# Editing a helical minibinder against a hemolysin-type calcium-binding region

The target, a bacterial hemolysin-type calcium-binding region: MQHVLTNVDAEYFGSANGTEFQLDNVSYFTNQHAGLHGGAGIDTLKLTGAGQTLDVSKLLNVGGHDKITSIEVIDITGVGNNTLKLSMRDVLELGHENVFRNDGHTQLMVNGNAGDRVELSGMSGLAIGKGQWTNQGLISLNGQAYMVYENAALHVELLVQSSISTQLV

The starting binder, 78 residues long: SEEIKREVKREAREIIAEFKRRMARQEEIFEERVEDTIENPGENPEADFELAVLVFEIQVNKITERFKEDMLRALRKL

Computed backbone of the complex, before any changes:
Amino acid sequence: MQHVLTNVDAEYFGSANGTEFQLDNVSYFTNQHAGLHGGAGIDTLKLTGAGQTLDVSKLLNVGGHDKITSIEVIDITGVGNNTLKLSMRDVLELGHENVFRNDGHTQLMVNGNAGDRVELSGMSGLAIGKGQWTNQGLISLNGQAYMVYENAALHVELLVQSSISTQLV
Amino acid sequence: SEEIKREVKREAREIIAEFKRRMARQEEIFEERVEDTIENPGENPEADFELAVLVFEIQVNKITERFKEDMLRALRKL
């Protein structure tokens, strides 16, 4: 099921069978009552507008409320070069166990094109070396290549489509 | 209507069962991490334990929020 979002101060809820929320401008999230909630199934947030930058950390725990929940795929294949900013805490809070791989990890997937970028940060406040991502190399999922970024101690991984340039920050 | 109530009750039972399953899984993971911290202590077992608590807290909050969303969606059909 697809929802093409307008920049309206409203919440959107997915169906039971997976939902794709199509967003042409990340400024939607600046609305006071903005919220995208996928629910059951594998749900996708897709950026369709030109040259978007999305910082997930600004969408979680905003006044004790998450502006995105139950979204397992973030798709930045839209127009132009898009940037996604994620922390390890964001992946733990947003992702879901065993969605894409049966390895016991909380997982989130990012799809994108050449020119798209992911800025991936670790978790601060932990002992040295405990809050960092390690690059585990490429895997194939549904005929597409994904780079796996993992923290084994936290049982968390990010699956980033190989076309995307990932910067560990 | 009684038909709608019956459908919502069935849906609610499924949502509660999933919540219980997810919580039980996280409790199992937490227990395993605590046991491993004791049996195979690293250089800083207190930090290892704090990490186990942090992950448990994050996952429990996530599971609870998903449960709330699903239940509210079901209840709106009444």

The binder has two helices. The second lies across the target's hydrophobic L92, L126 and L154 and reaches its polar T69 and S70, while the first meets target E97 and H155. All structures and binding effects here, however plausible, are computed and have not been measured.

Each mutant is made from, and compared with, the working design, which is the best binder so far. Edited positions always belong to the binder.

## 1. R to Y at position 25, L to W at position 51

In the first helix, R25 forms a salt bridge with target E97. In the second, L51 rests against target L126 and L154. The mutant comes out level in the prediction and is not kept. Y25 hydrogen-bonds to the target's G104 backbone, and W51 additionally reaches target K130. Binder R22 takes over the salt bridge, which may offset the loss of R25.

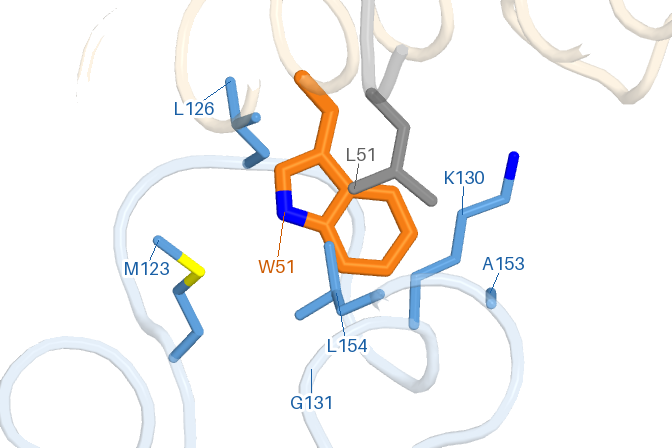
L (gray) to W (orange) at position 51, with target L126, K130 and L154 in blue. Dashes in these pictures mark polar contacts in a single prediction; a bond that most other predictions lack is treated as absent in the text.

## 2. I to V at position 29, K to R at position 62

I29 grazes target E97 and H155. K62, in the second helix, hydrogen-bonds to the target backbone at L92 and G95 and lies against target E93. The pair is predicted to be damaging. The mutant cannot be placed reliably on the target, and this comparison cannot separate the edits.

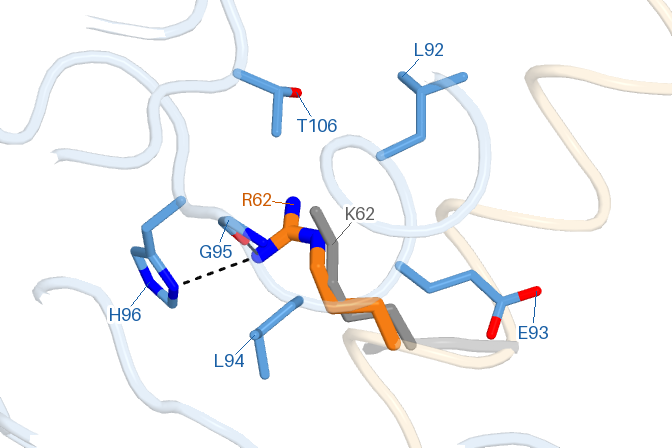
K to R at position 62, near target L92, E93 and G95.

## 3. E to I at position 46, E to P at position 69

E46 has no lasting target contact, while E69 hydrogen-bonds to target H37 and T69. The edits are predicted to be tolerated but are not adopted. P69 lies against target F13 and H37, and binder E65 gains a hydrogen bond to the target's D66 backbone. Such gains may balance the polar contacts lost at binder positions 48, 59 and 69.

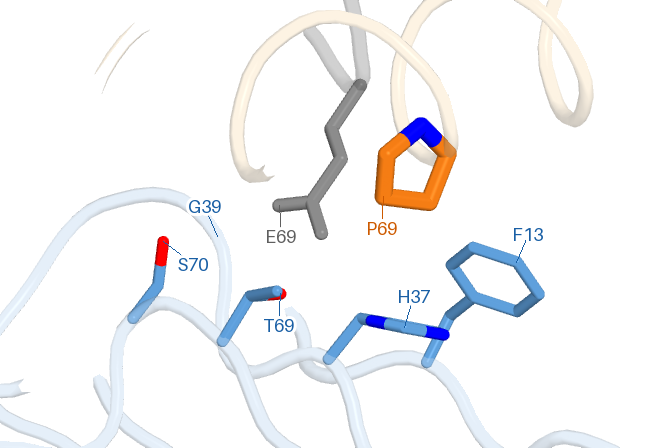
E to P at position 69, near target F13, H37 and T69.

## 4. K to R at position 62

K62, which bonds to the target's L92 and G95 backbone, now changes alone. The mutant comes out far behind in the prediction, with no dependable binding geometry. Since the positive charge is preserved, shape probably matters: lysine's compact ammonium group may fit among backbone carbonyls where arginine's broad, flat guanidinium cannot.

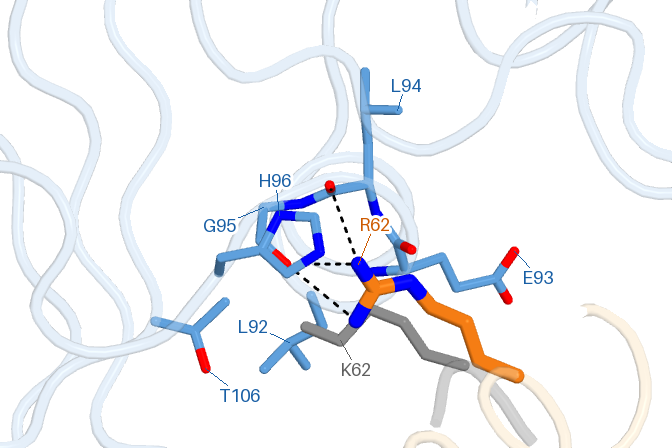
K to R at position 62, beside the target stretch from L92 to H96.

## 5. E to H at position 69

E69 both touches and hydrogen-bonds to target H37 and T69. Histidine comes out about even in the prediction, so the working design stands. H69 still touches target H37 but makes neither bond, suggesting that these bonds contribute little.

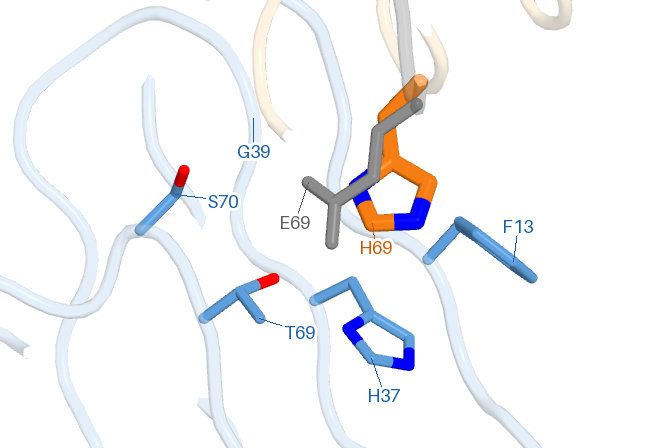
E to H at position 69, near target H37, T69 and S70.

## 6. R to H at position 25, K to R at position 62

R25 pairs with target E97, and K62 bonds to the target backbone. This mutant falls behind in the prediction, and its placement is uncertain. Arginine at 62 could account for that, given mutant 4, so the effect of H25 remains unknown.

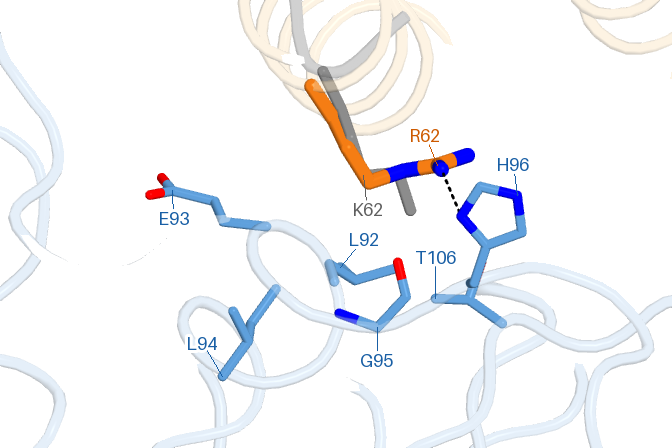
K to R at position 62, with target L92, G95 and T106.

## 7. Q to V at position 26, R to H at position 76

Q26 only brushes target E97, as R76 does target F13. Together the edits are predicted to be damaging, and no reliable complex emerges. Valine is a poorer helix former than glutamine, but the contacts themselves do not explain the result.

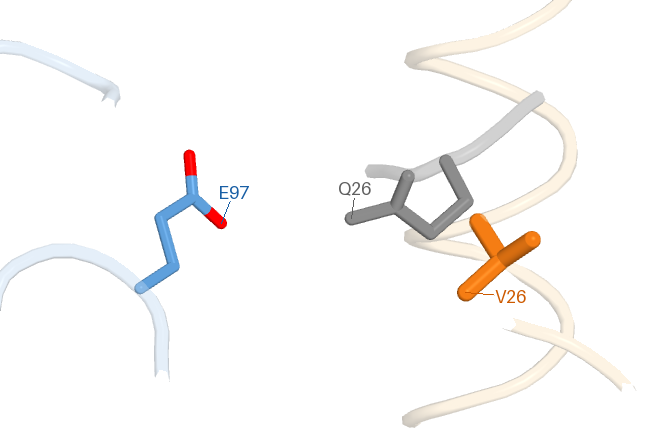
Q to V at position 26, beside target E97.

## 8. E to R at position 65

E65, a helical turn beyond K62, holds no stable contact with the target. The mutant comes out far ahead in the prediction and becomes the working design. The binder shifts, and R65 forms salt bridges with target D66 and E93 while touching target N61 and G64. Binder R66 also pairs with target D66. Reversing the charge probably turns repulsion from this acidic patch into attraction, outweighing hydrogen bonds lost by binder Q59 and K62.

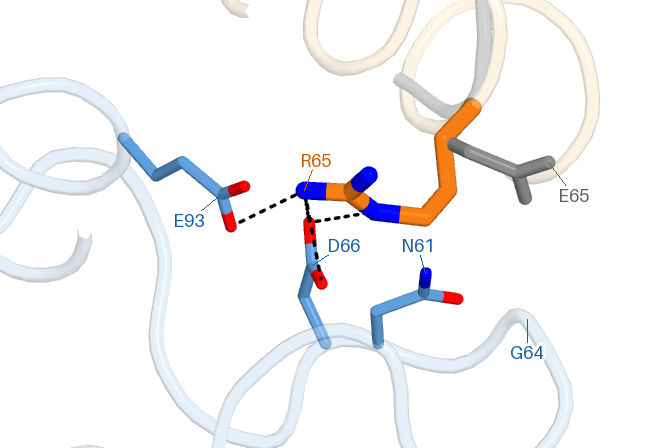
E to R at position 65, near target D66 and E93, with the old binder overlaid on the new pose.

## 9. I to L at position 29, R to M at position 33

I29 skims target E97, while R33 hydrogen-bonds to the target's A153 backbone and touches its H155. The pair is predicted to be advantageous, and both edits are carried forward. The binder shifts again: L29 meets target H155, M33 covers target L154 and H155, and the backbone of binder N40 bonds to target K130. Better nonpolar packing is a plausible cause, though neither edit can be credited alone.

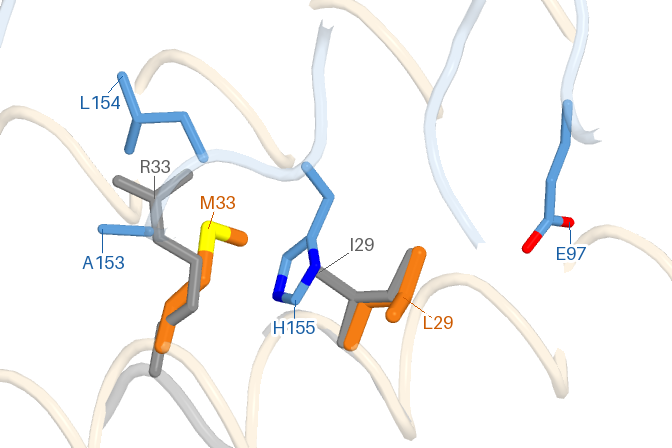
I to L at position 29 and R to M at position 33, near target L154 and H155, with the old binder overlaid on the new pose.

## 10. V to R at position 55, R to K at position 65

V55 nestles against target L92 and L154, and R65 pairs with target D66. The prediction puts this mutant behind. K65 keeps the salt bridge, and R55 reaches target E97 and T106, but the binder moves and loses packing at L29 and M33. A long, charged side chain may suit valine's hydrophobic site poorly, although K65 could share the blame.

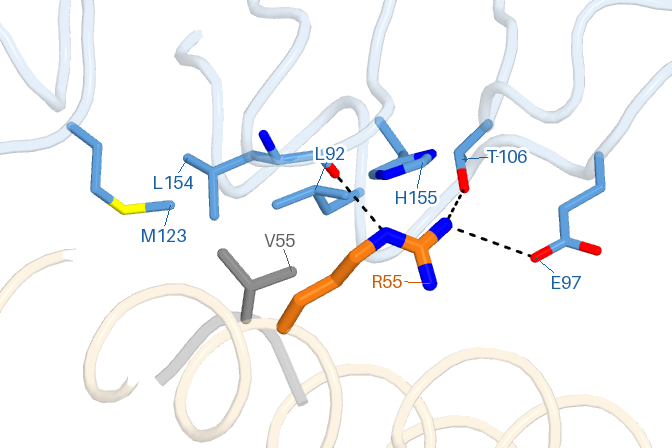
V to R at position 55, among target L92, E97, T106 and L154.

## 11. L to T at position 29, E to M at position 50

L29 leans on target H155, and E50 just reaches target L126. The edits are predicted to be strongly damaging. T29 retains its partner, M50 finds no lasting one, and binder L51 loses target M123 and K130. Threonine's weak helix preference may unsettle the fit, but the local contacts hardly explain so large an effect.

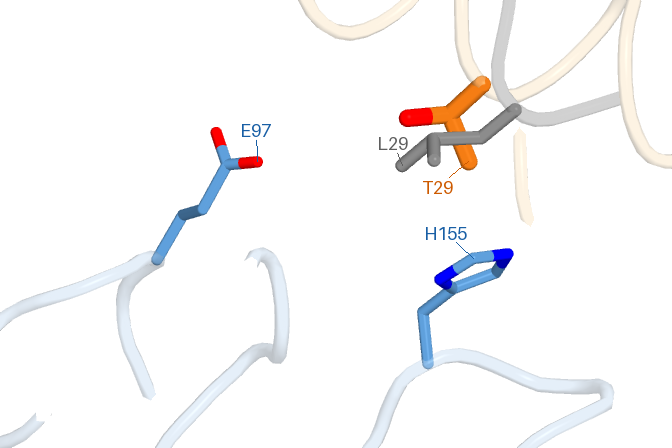
L to T at position 29, near target E97 and H155.

## 12. M to Y at position 33, I to Y at position 58

M33 covers target L154 and H155, while I58 sits against R89, L92 and E93 of a target helix. The mutant lands far behind in the prediction and has no trustworthy placement. Tyrosine may be too bulky where the helices meet at 58, though either edit could be responsible.

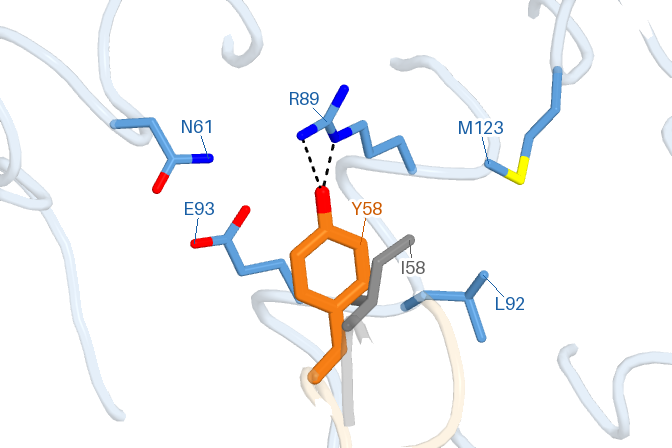
I to Y at position 58, facing target R89, L92 and E93.

## 13. L to Y at position 54

L54 contacts target M123. This edit is predicted to be damaging. Y54 keeps that contact and adds target R89, but binder I58 loses R89, and binder N40 loses its bond to target K130. The larger ring seems to gain its contact at a neighbour's expense.

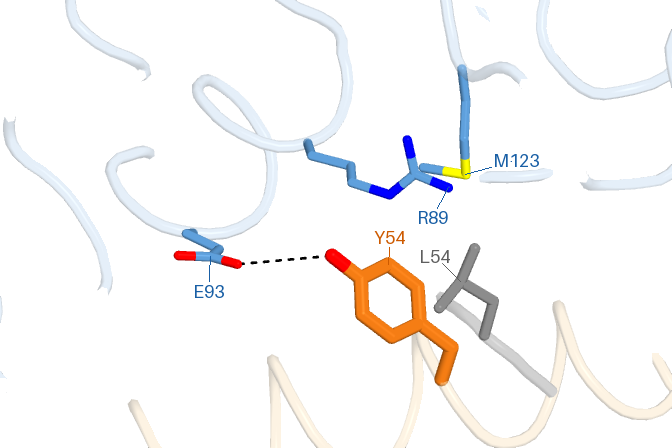
L to Y at position 54, near target R89 and M123.

## 14. M to R at position 33, D to E at position 48

M33 touches target L154 and H155, and D48 forms a salt bridge with target K130. Predicted binding is about the same, and neither edit is kept. R33 hydrogen-bonds to target H155 and the nearby backbone, while E48 touches target K130 without a salt bridge. Both edits may be neutral, or their effects may cancel.

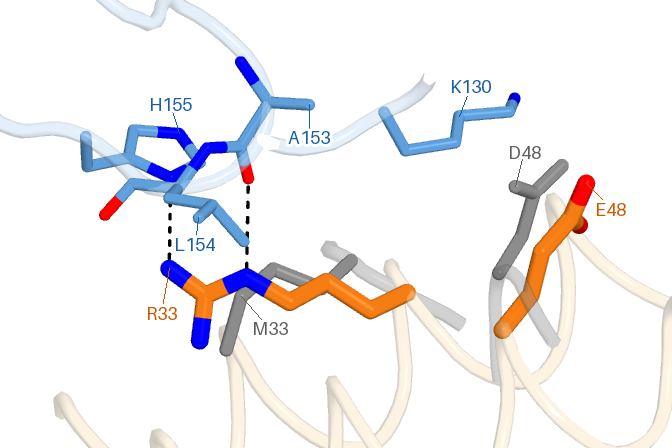
M to R at position 33 and D to E at position 48, with target K130, L154 and H155.

## 15. R to Q at position 25, R to E at position 73

R25 pairs with target E97, whereas R73 has no regular partner. The mutant comes out behind in the prediction. Q25 only grazes target E97, and E73 scarcely reaches target A16. The lost salt bridge is a likely cost, since no replacement appears as it does in mutant 1, but E73 may contribute too.

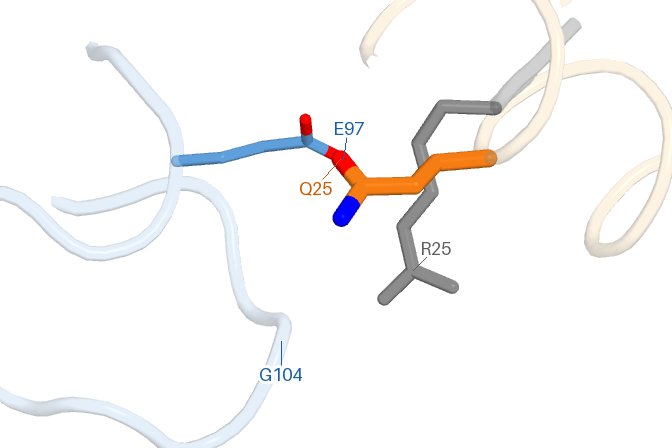
R to Q at position 25, near target E97 and G104.

## 16. R to N at position 25, I to L at position 58

R25 bridges to target E97, and I58 fits against target R89, L92 and E93. The combination is predicted to be severely damaging. N25 offers a hydrogen bond in place of the salt bridge, L58 misses target L92, and binder L51 loses target M123 and K130. Weaker charge pairing and leucine's different branching may both matter.

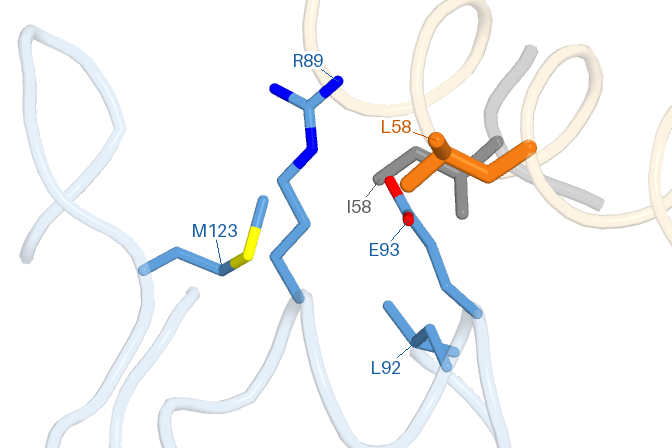
I to L at position 58, with target R89, L92 and E93.

## 17. L to I at position 29, R to E at position 66

L29 rests on target H155, while R66 now only skims target S70 and H96. The mutant comes out ahead in the prediction and becomes the working design. E66 lies against target H96 and hydrogen-bonds to it. The restored I29 still meets target H155, which gains a bond from binder E32. Glutamate plausibly suits the histidine better than arginine does, although the edits are not tested separately.

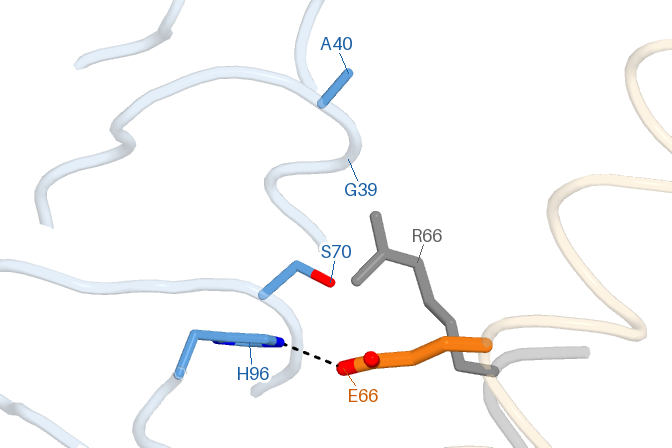
R to E at position 66, near target S70 and H96.

## 18. L to V at position 51, E to Q at position 66

L51 is surrounded by target M123, A127, K130 and L154, and E66 bonds to target H96. The edits are predicted to be tolerated without gain, so the working design stays. V51 meets target M123, G125 and L126, Q66 bonds to target S70, and binder R22 replaces R25 in the salt bridge to target E97. These alternative contacts appear to compensate.

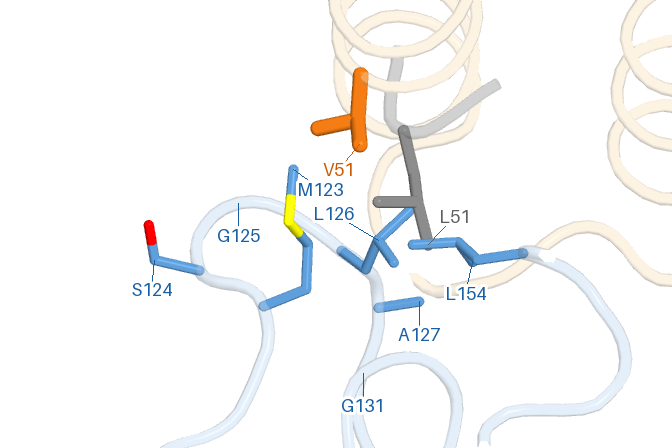
L to V at position 51, among target M123, G125, L126 and L154.

## What the target wants from a binder

The best design overall is mutant 17: SEEIKREVKREAREIIAEFKRRMARQEEIFEEMVEDTIENPGENPEADFELAVLVFEIQVNKITREFKEDMLRALRKL

It comes out far ahead of the start in the prediction, with a confidently modelled interface. It carries R to M at position 33, E to R at position 65 and R to E at position 66.

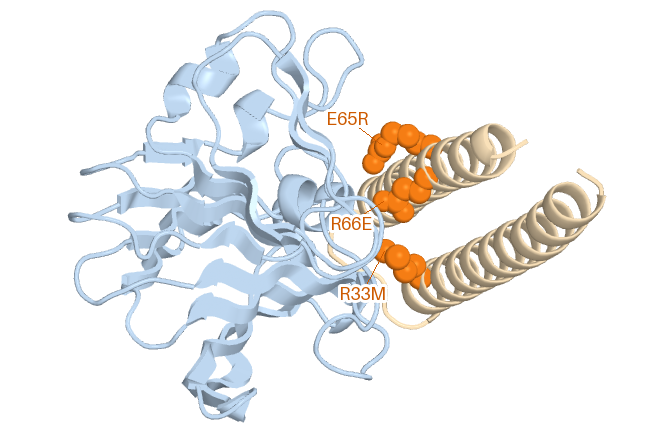
The final complex, with the target pale blue, the binder pale orange and side chains that differ from the start as orange spheres.

The predictions favor an aliphatic core at binder positions 51, 54, 55 and 58, facing target L92, M123 and L154, with I29 and M33 extending it toward target H155. Single edits give the clearest support to lysine at 62, for the target's L92 and G95 backbone, and arginine at 65, for its acidic D66. Around these, the favored design pairs binder R25 with target E97, binder D36 and D48 with target K130, and binder E66 with target H96. Positions 51 and 69 accept varied side chains.

The predictions argue against arginine at 62, glutamate at 65 and tyrosine at 54. Paired edits also suggest, less firmly, avoiding arginine at 55, smaller residues at 29, glutamine or asparagine at 25, and leucine or tyrosine at 58.